Interviewer: The target is an LprI-like N-terminal domain-containing protein (lysozyme inhibitor family) from Oceanospirillales: MNKMISLLFAFVSLSAFATDAAPDCQNATTTMEINQCALLQLEMAEAEMYRYLDAALNDHEADASLVESIQLAQEAWEGYREAHCDAVYTQWRDGTIRGVMSLSCKKQLTQARTHTLWASFLITMEGESSLPEPEH

The starting nanobody, numbered sequentially along its chain, is: EVQLQASGGGLVQAGGSLRLSCAASRSLYVLKAAGWYRQAPGKQRELVASIKRSGRKKYPDSVKGRFAISRDNAENTVYLQMNSLKPEDTAVYYCNTETDDDEDFWGQGTQVTVSS

The predicted pose of the binder on its target:
Amino acid sequence: MNKMISLLFAFVSLSAFATDAAPDCQNATTTMEINQCALLQLEMAEAEMYRYLDAALNDHEADASLVESIQLAQEAWEGYREAHCDAVYTQWRDGTIRGVMSLSCKKQLTQARTHTLWASFLITMEGESSLPEPEH
Amino acid sequence: EVQLQASGGGLVQAGGSLRLSCAASRSLYVLKAAGWYRQAPGKQRELVASIKRSGRKKYPDSVKGRFAISRDNAENTVYLQMNSLKPEDTAVYYCNTETDDDEDFWGQGTQVTVSS
Repeated sequence: MNKMISLLFAFVSLSAFATDAAPDCQNATTTMEINQCALLQLEMAEAEMYRYLDAALNDHEADASLVESIQLAQEAWEGYREAHCDAVYTQWRDGTIRGVMSLSCKKQLTQARTHTLWASFLITMEGESSLPEPEH
Repeated sequence: EVQLQASGGGLVQAGGSLRLSCAASRSLYVLKAAGWYRQAPGKQRELVASIKRSGRKKYPDSVKGRFAISRDNAENTVYLQMNSLKPEDTAVYYCNTETDDDEDFWGQGTQVTVSS
């Protein structure tokens, strides 16, 4: 006599990662704290840019050629940002602020890229957008 | 330093499906690429799937059309959907990330076993 369908729930437990504590950027005063804050700001700008990129790819997902073109343009832009901000790093090579200058360069270019992605790919023919115009 | 936690392996019959997960300790957008590799006993580790932060994906011919990589940015998790599994897919599967400095970080392996 068959009985007892034990529904074994395969619980996939995601292990919690211990993340580093976020820096207190309103009170950052040491070089290490200022650099950590600049890195955090860059990472937030990058997350926002890729959120807009993903939205653009999704909005155009039925057009594989356009999706590929957007992705290739993004890869070329990533190379441009690296080279340009490496030049900024080189410009400041003798200063203790060289890291902050490079990170600030990357943040500024990333915020501009987010706006370009929005303007180029997220505005509908009716002038509506699935995401708001980026603030930067 | 990037910590990776791979899960979702197990035993499945040929023709079946599994979904692997890889949770990262950092945002996937700060990582140049993420991917899955596998290693069967006595063989070299081989690429199974990769995704660049641009969203571009790459697969070897051996799994193309059967495997699909994806990511969830809110959960910092990369997935590998494995369909139409074959006994030759039996291996330890490892997730990997690459940073802008070309450093590689590896998760622990998860065993996938496909019975005939």

Designer: All structures and binding effects here are computed, not measured.

Interviewer: Is the binder variant Tyr29Gly + Ser54Arg + Gly55Ile a gain, a loss or neutral?

Designer: A large predicted loss. In CDR1, Tyr29 rests on the target's Ala47 and Tyr50 and hydrogen-bonds to its Asp54. In CDR2, Ser54 hydrogen-bonds to target Glu75, and Gly55's backbone to Gln71. The variant has no reliable placement, perhaps because it removes a ring and crowds two small positions.

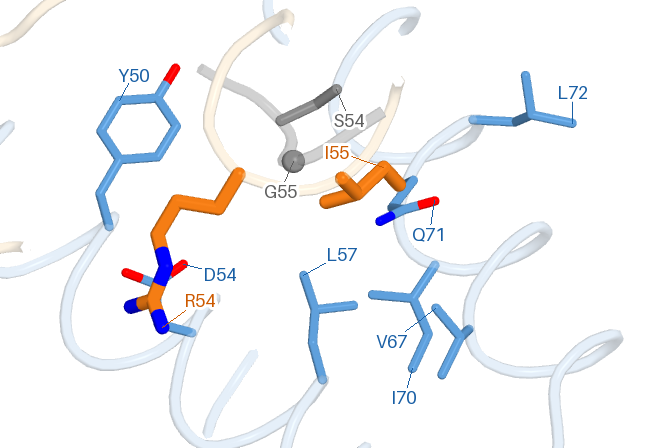
Ser54Arg and Gly55Ile overlaid on the earlier pose near target Tyr50, Leu57 and Gln71, with old side chains gray, new ones orange and target residues blue. Throughout, dashed lines are the polar contacts of just the one model drawn; some don't hold up in repeat predictions, and the text doesn't count them.

Interviewer: Does Arg26Pro + Val30Ala + Arg53Asp + Gly55Ser leave affinity intact?

Designer: No, predicted affinity drops sharply. The starting Arg26 and Val30 contact target Glu43, while Arg53 lies against Tyr50 and pairs with Glu78. No convincing pose emerges. Aspartate may be repelled by Glu78, though this step cannot isolate that.

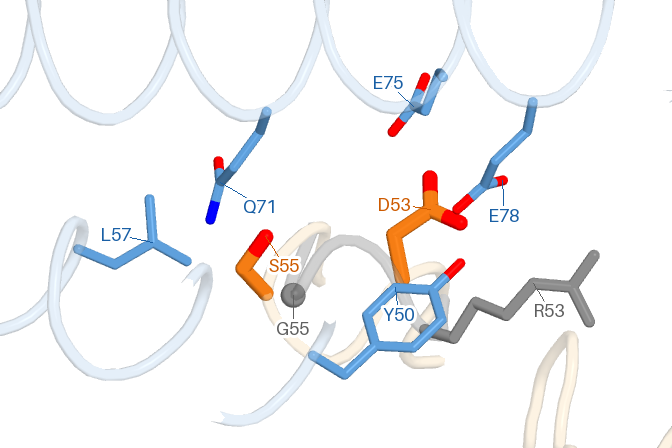
Arg53Asp and Gly55Ser overlaid on the earlier pose near target Tyr50, Gln71 and Glu78.

Interviewer: Which way does binding move with Val30Ser + Lys58Asn?

Designer: Neither way appreciably, by prediction, so the start remains the current lead. Ser30 gives up valine's contact with target Glu43, and position 58 stays off the interface. Arg26's salt bridge to Glu43 and the framework's bonds to target Asp54 also disappear, suggesting they are dispensable.

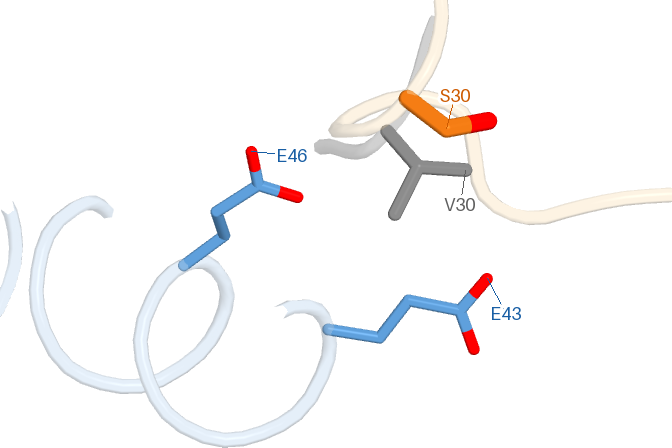
Val30Ser beside target Glu43 and Glu46.

Interviewer: How would you label Tyr29Phe + Ser54Met?

Designer: A large computed loss, with no dependable pose. Both replacements remove a hydroxyl, from residues that hydrogen-bond to target Asp54 and Glu75 respectively. Either could matter.

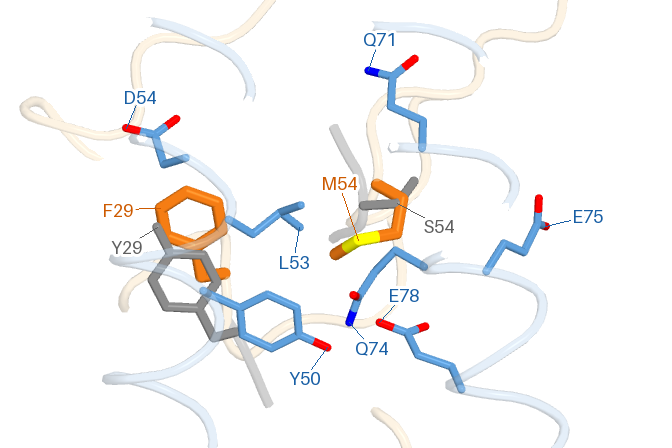
Tyr29Phe and Ser54Met with target Tyr50, Asp54 and Glu75.

Interviewer: Does affinity survive Arg53Pro + Ser54Asn?

Designer: No, it is predicted to fall. Pro53 still touches target Tyr50 but cannot pair with Glu78, and Asn54 bonds to Gln71's backbone instead of Glu75. The binder shifts, adding some packing but losing the salt bridges from its Arg26 and Lys52.

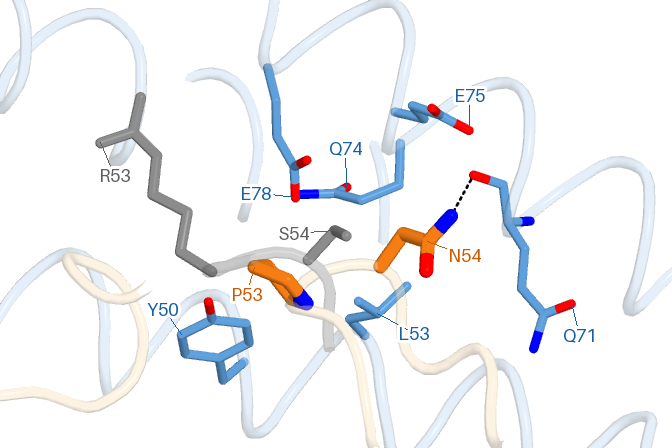
Arg53Pro and Ser54Asn with target Tyr50, Gln71, Glu75 and Glu78.

Interviewer: What direction does Arg26Thr + Val30Asn + Lys52Trp + Arg56Tyr take?

Designer: Steeply downward in the model, with no settled pose. Arg26's charge pairing with target Glu43 is removed, as are those of Lys52 and Arg56 with Glu75. Neutral side chains probably complement this acidic surface poorly.

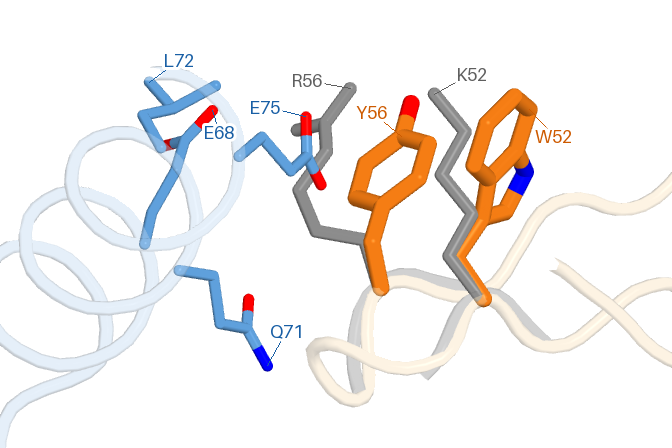
Lys52Trp and Arg56Tyr overlaid on the earlier pose near target Glu68, Leu72 and Glu75.

Interviewer: Gain, loss or neutral for Tyr29Trp + Val30Lys?

Designer: A predicted gain, and it becomes the current lead. Trp29 gives up tyrosine's hydrogen bond but spreads across the target helix, over Glu43, Glu46, Ala47 and Tyr50. Lys30 adds a salt bridge to Glu43, which valine only touched, while Arg26 lets go of it. The broader ring and the charge may both help.

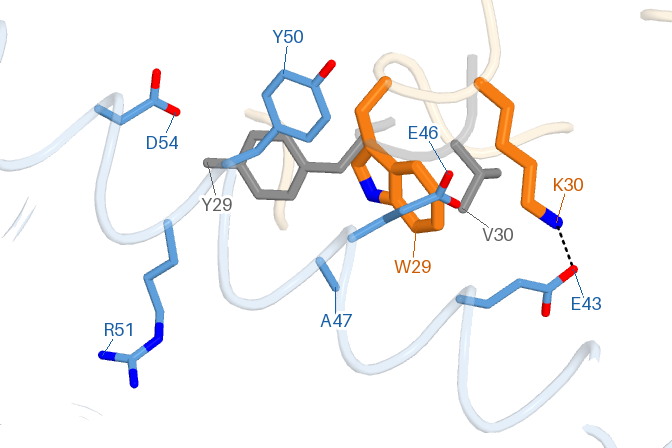
Tyr29Trp and Val30Lys with target Glu43, Glu46, Ala47 and Tyr50.

Interviewer: Does Lys52Arg + Arg53Ser + Gly55Asn preserve that lead's affinity?

Designer: No, computed affinity drops. Arg52 pairs with target Glu75, which the lead's lysine only grazes, and Asn55 reaches Leu57. But Ser53 offers Glu78 a hydrogen bond in place of a salt bridge, which may outweigh those additions.

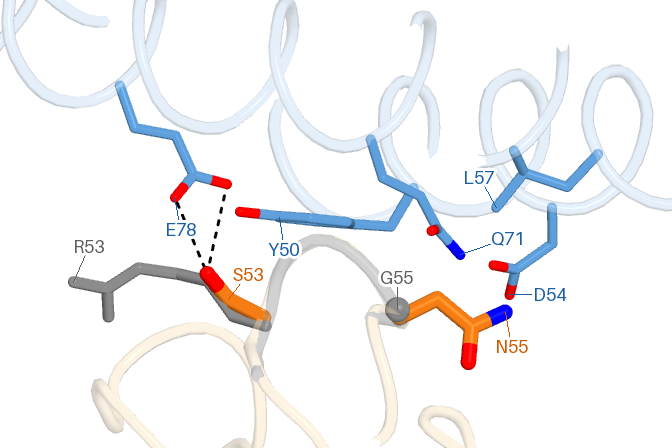
Arg53Ser and Gly55Asn near target Tyr50, Leu57 and Glu78, with the old binder overlaid on the new pose.

Interviewer: Where does Leu31Phe + Lys52Arg + Arg56Lys send binding?

Designer: Upward, by prediction, and all three carry into the current lead. Arg52 takes up the salt bridge with target Glu75, while Lys56 leaves Gln71, Leu72 and Glu75 to pair with Glu68. Giving each charge its own partner plausibly helps. Position 31 has no lasting target contact before or after.

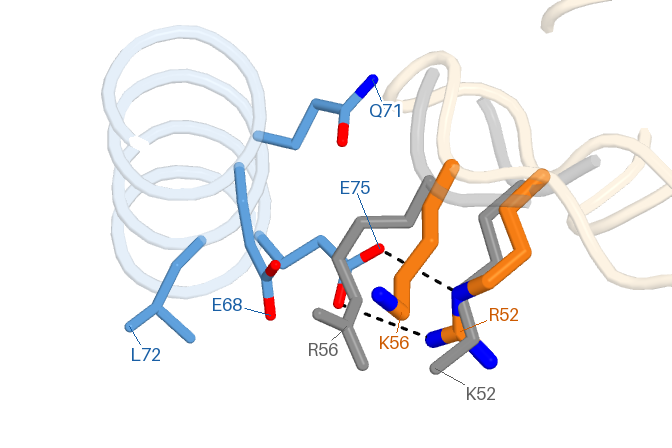
Lys52Arg and Arg56Lys with target Glu68, Gln71, Leu72 and Glu75.

Interviewer: What label fits Arg53His + Ser54Asp + Gly55Ala + Lys56Phe?

Designer: A large modelled loss, without a credible pose. It removes the charges that pair with target Glu78 and Glu68 and puts an acid where serine bonds to Glu75, so poor charge matching is a likely cause.

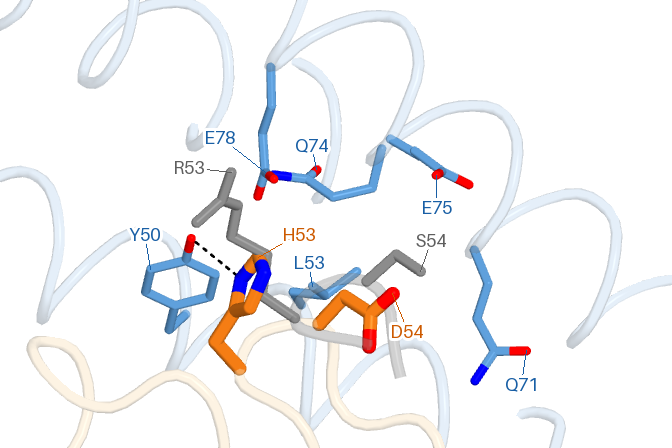
Arg53His and Ser54Asp with target Tyr50, Glu75 and Glu78.

Interviewer: Is affinity intact after Arg53Trp + Ser54Arg?

Designer: No, predicted affinity plunges, and the placement is uncertain. Tryptophan cannot replace the salt bridge to target Glu78. Arginine at 54 suits the local charge, but may be too large for serine's place against Gln71, Gln74 and Glu75.

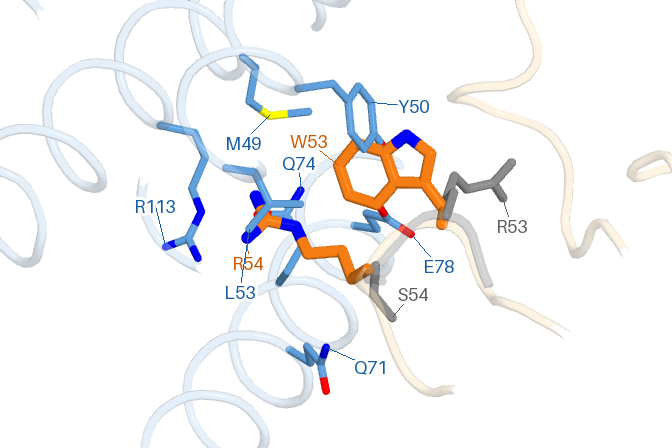
Arg53Trp and Ser54Arg overlaid on the earlier pose near target Tyr50, Gln74 and Glu78.

Interviewer: Which direction for Lys30Leu + Arg52Gln + Arg53His + Ser54Ala?

Designer: Far downward in the prediction, with no trustworthy pose. The charges facing target Glu43, Glu75 and Glu78 go together with serine's hydroxyl, so their costs cannot be separated.

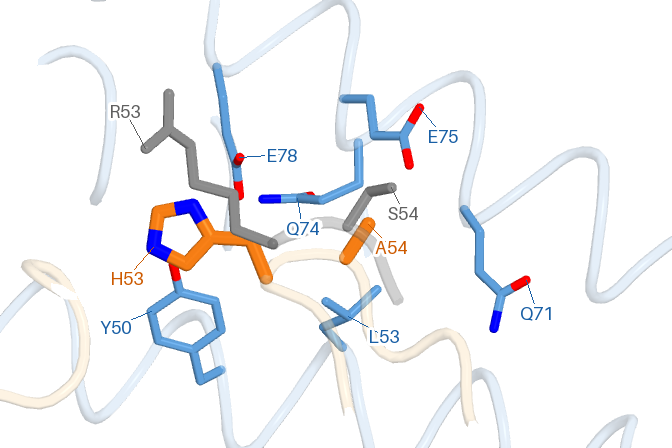
Arg53His and Ser54Ala with target Tyr50, Glu75 and Glu78.

Interviewer: How do you class Trp29Met + Gly55Ser + Lys56Met?

Designer: As a predicted loss. Met29 keeps target Tyr50 but leaves Glu46 and Ala47, and Met56 trades the Glu68 salt bridge for packing against Gln71 and Leu72. Ser55 retains the backbone bond. Less coverage and less charge pairing could both contribute.

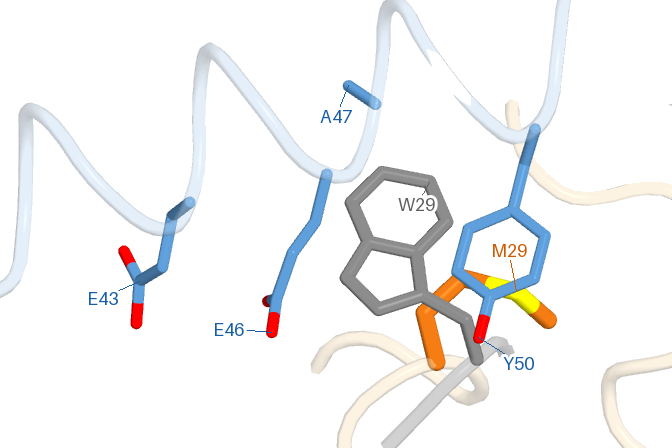
Trp29Met with target Glu46, Ala47 and Tyr50.

Interviewer: Does affinity hold with Arg52Lys + Arg53Lys + Gly55Asn?

Designer: No, modelled affinity falls heavily. Lys52 still pairs with target Glu75, and Asn55 adds contacts with Asp54 and Leu57. Lys53 lies against Tyr50 and Glu78 but forms no salt bridge, hinting that arginine's shape matters alongside its charge. The contacts don't explain so large a drop.

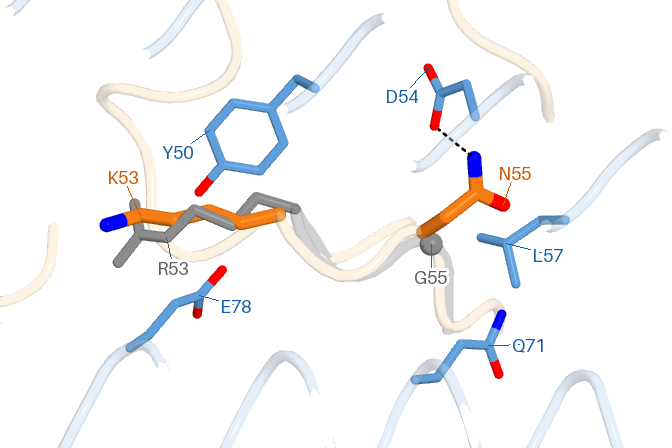
Arg53Lys and Gly55Asn with target Tyr50, Asp54, Leu57 and Glu78.

Interviewer: Which way does Trp29His + Lys30Val go?

Designer: Sharply downward, as computed. The smaller His29 keeps target Glu46 and Tyr50 but misses Ala47, and Val30 loses hold of Glu43. This supports the value of tryptophan and lysine as a pair, without separating them.

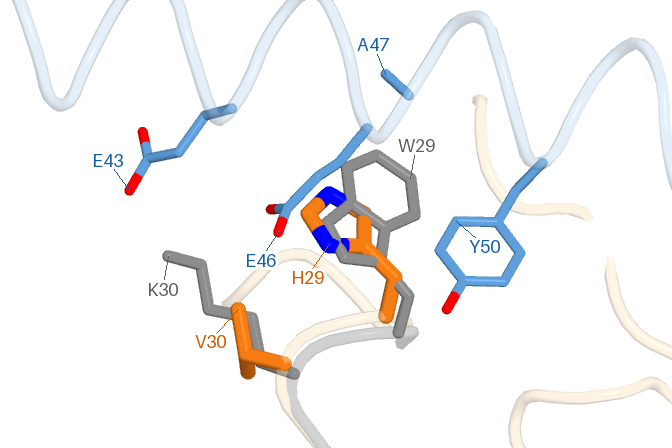
Trp29His and Lys30Val with target Glu43, Glu46, Ala47 and Tyr50.

Interviewer: Is Arg53Tyr + Ser54Thr + Lys56Phe a gain, a loss or neutral?

Designer: A large predicted loss, with no clear pose. Threonine keeps a hydroxyl but adds bulk where serine meets target Glu75, and the aromatic rings cannot supply the salt bridges to Glu78 and Glu68.

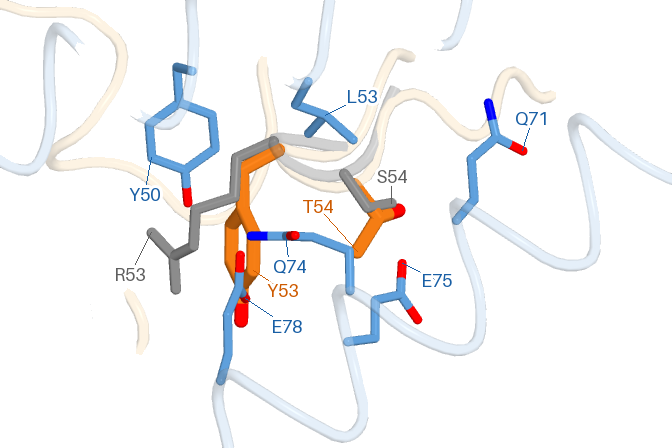
Arg53Tyr and Ser54Thr overlaid on the earlier pose near target Tyr50, Glu75 and Glu78.

Interviewer: Does Ala33Ser + Gly55Ala + Lys58Glu + Asp104Gln leave affinity intact?

Designer: Predicted affinity actually increases, making this the current lead. Ala55 keeps glycine's backbone bond to target Gln71. Positions 33, 58 and 104, the last in CDR3, have no persistent target contact before or after, so the contacts leave this gain unexplained.

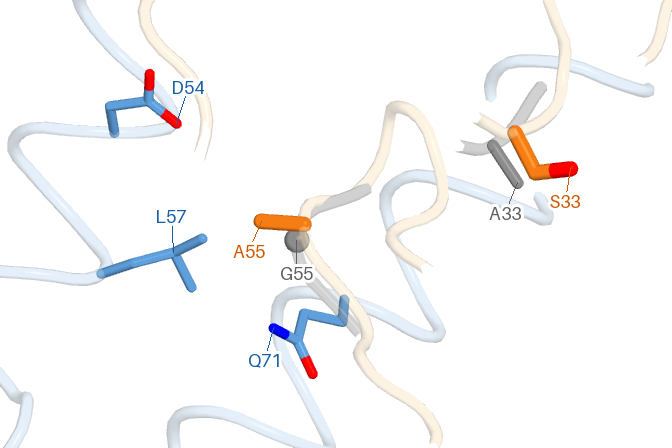
Gly55Ala and Ala33Ser, with target Asp54, Leu57 and Gln71.

Interviewer: Which design is best overall?

Designer: That one, which has a confidently modelled interface and is predicted to bind far better than the start: EVQLQASGGGLVQAGGSLRLSCAASRSLWKFKSAGWYRQAPGKQRELVASIRRSAKKEYPDSVKGRFAISRDNAENTVYLQMNSLKPEDTAVYYCNTETDDDEQFWGQGTQVTVSS

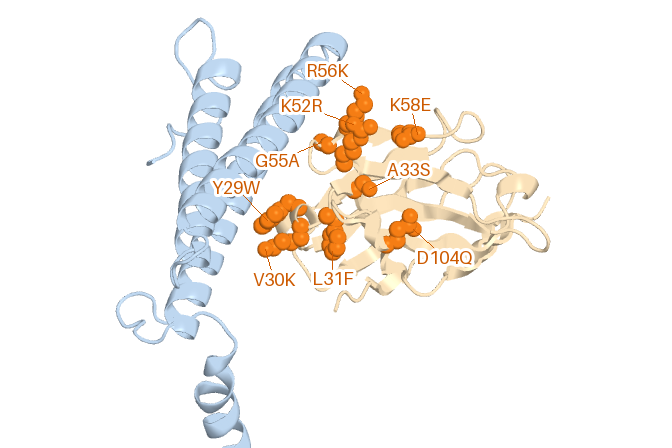
The final complex, with the target pale blue, the binder pale orange and side chains that differ from the start as orange spheres.

Interviewer: What does this target want from a binder?

Designer: The predictions favor positive charges matched to its acidic helices: binder Lys30 to target Glu43, Arg52 to Glu75, Arg53 to Glu78 and Lys56 to Glu68, with framework Arg71 meeting target Asp54. They also favor a broad ring at binder position 29, where tryptophan covers target Glu46, Ala47 and Tyr50 and, in the final design, hydrogen-bonds to Glu46. Binder position 54 appears to want a small hydrogen-bonding serine against Glu75, and 55 a glycine or alanine whose backbone bonds to Gln71.

They argue against shrinking the ring at 29, stripping the CDR2 charges, or replacing Arg53 or Ser54. Every variant altering either of those two is predicted to bind worse, even with lysine at 53 or threonine at 54. Since replacements always come in groups, these individual preferences remain inferences.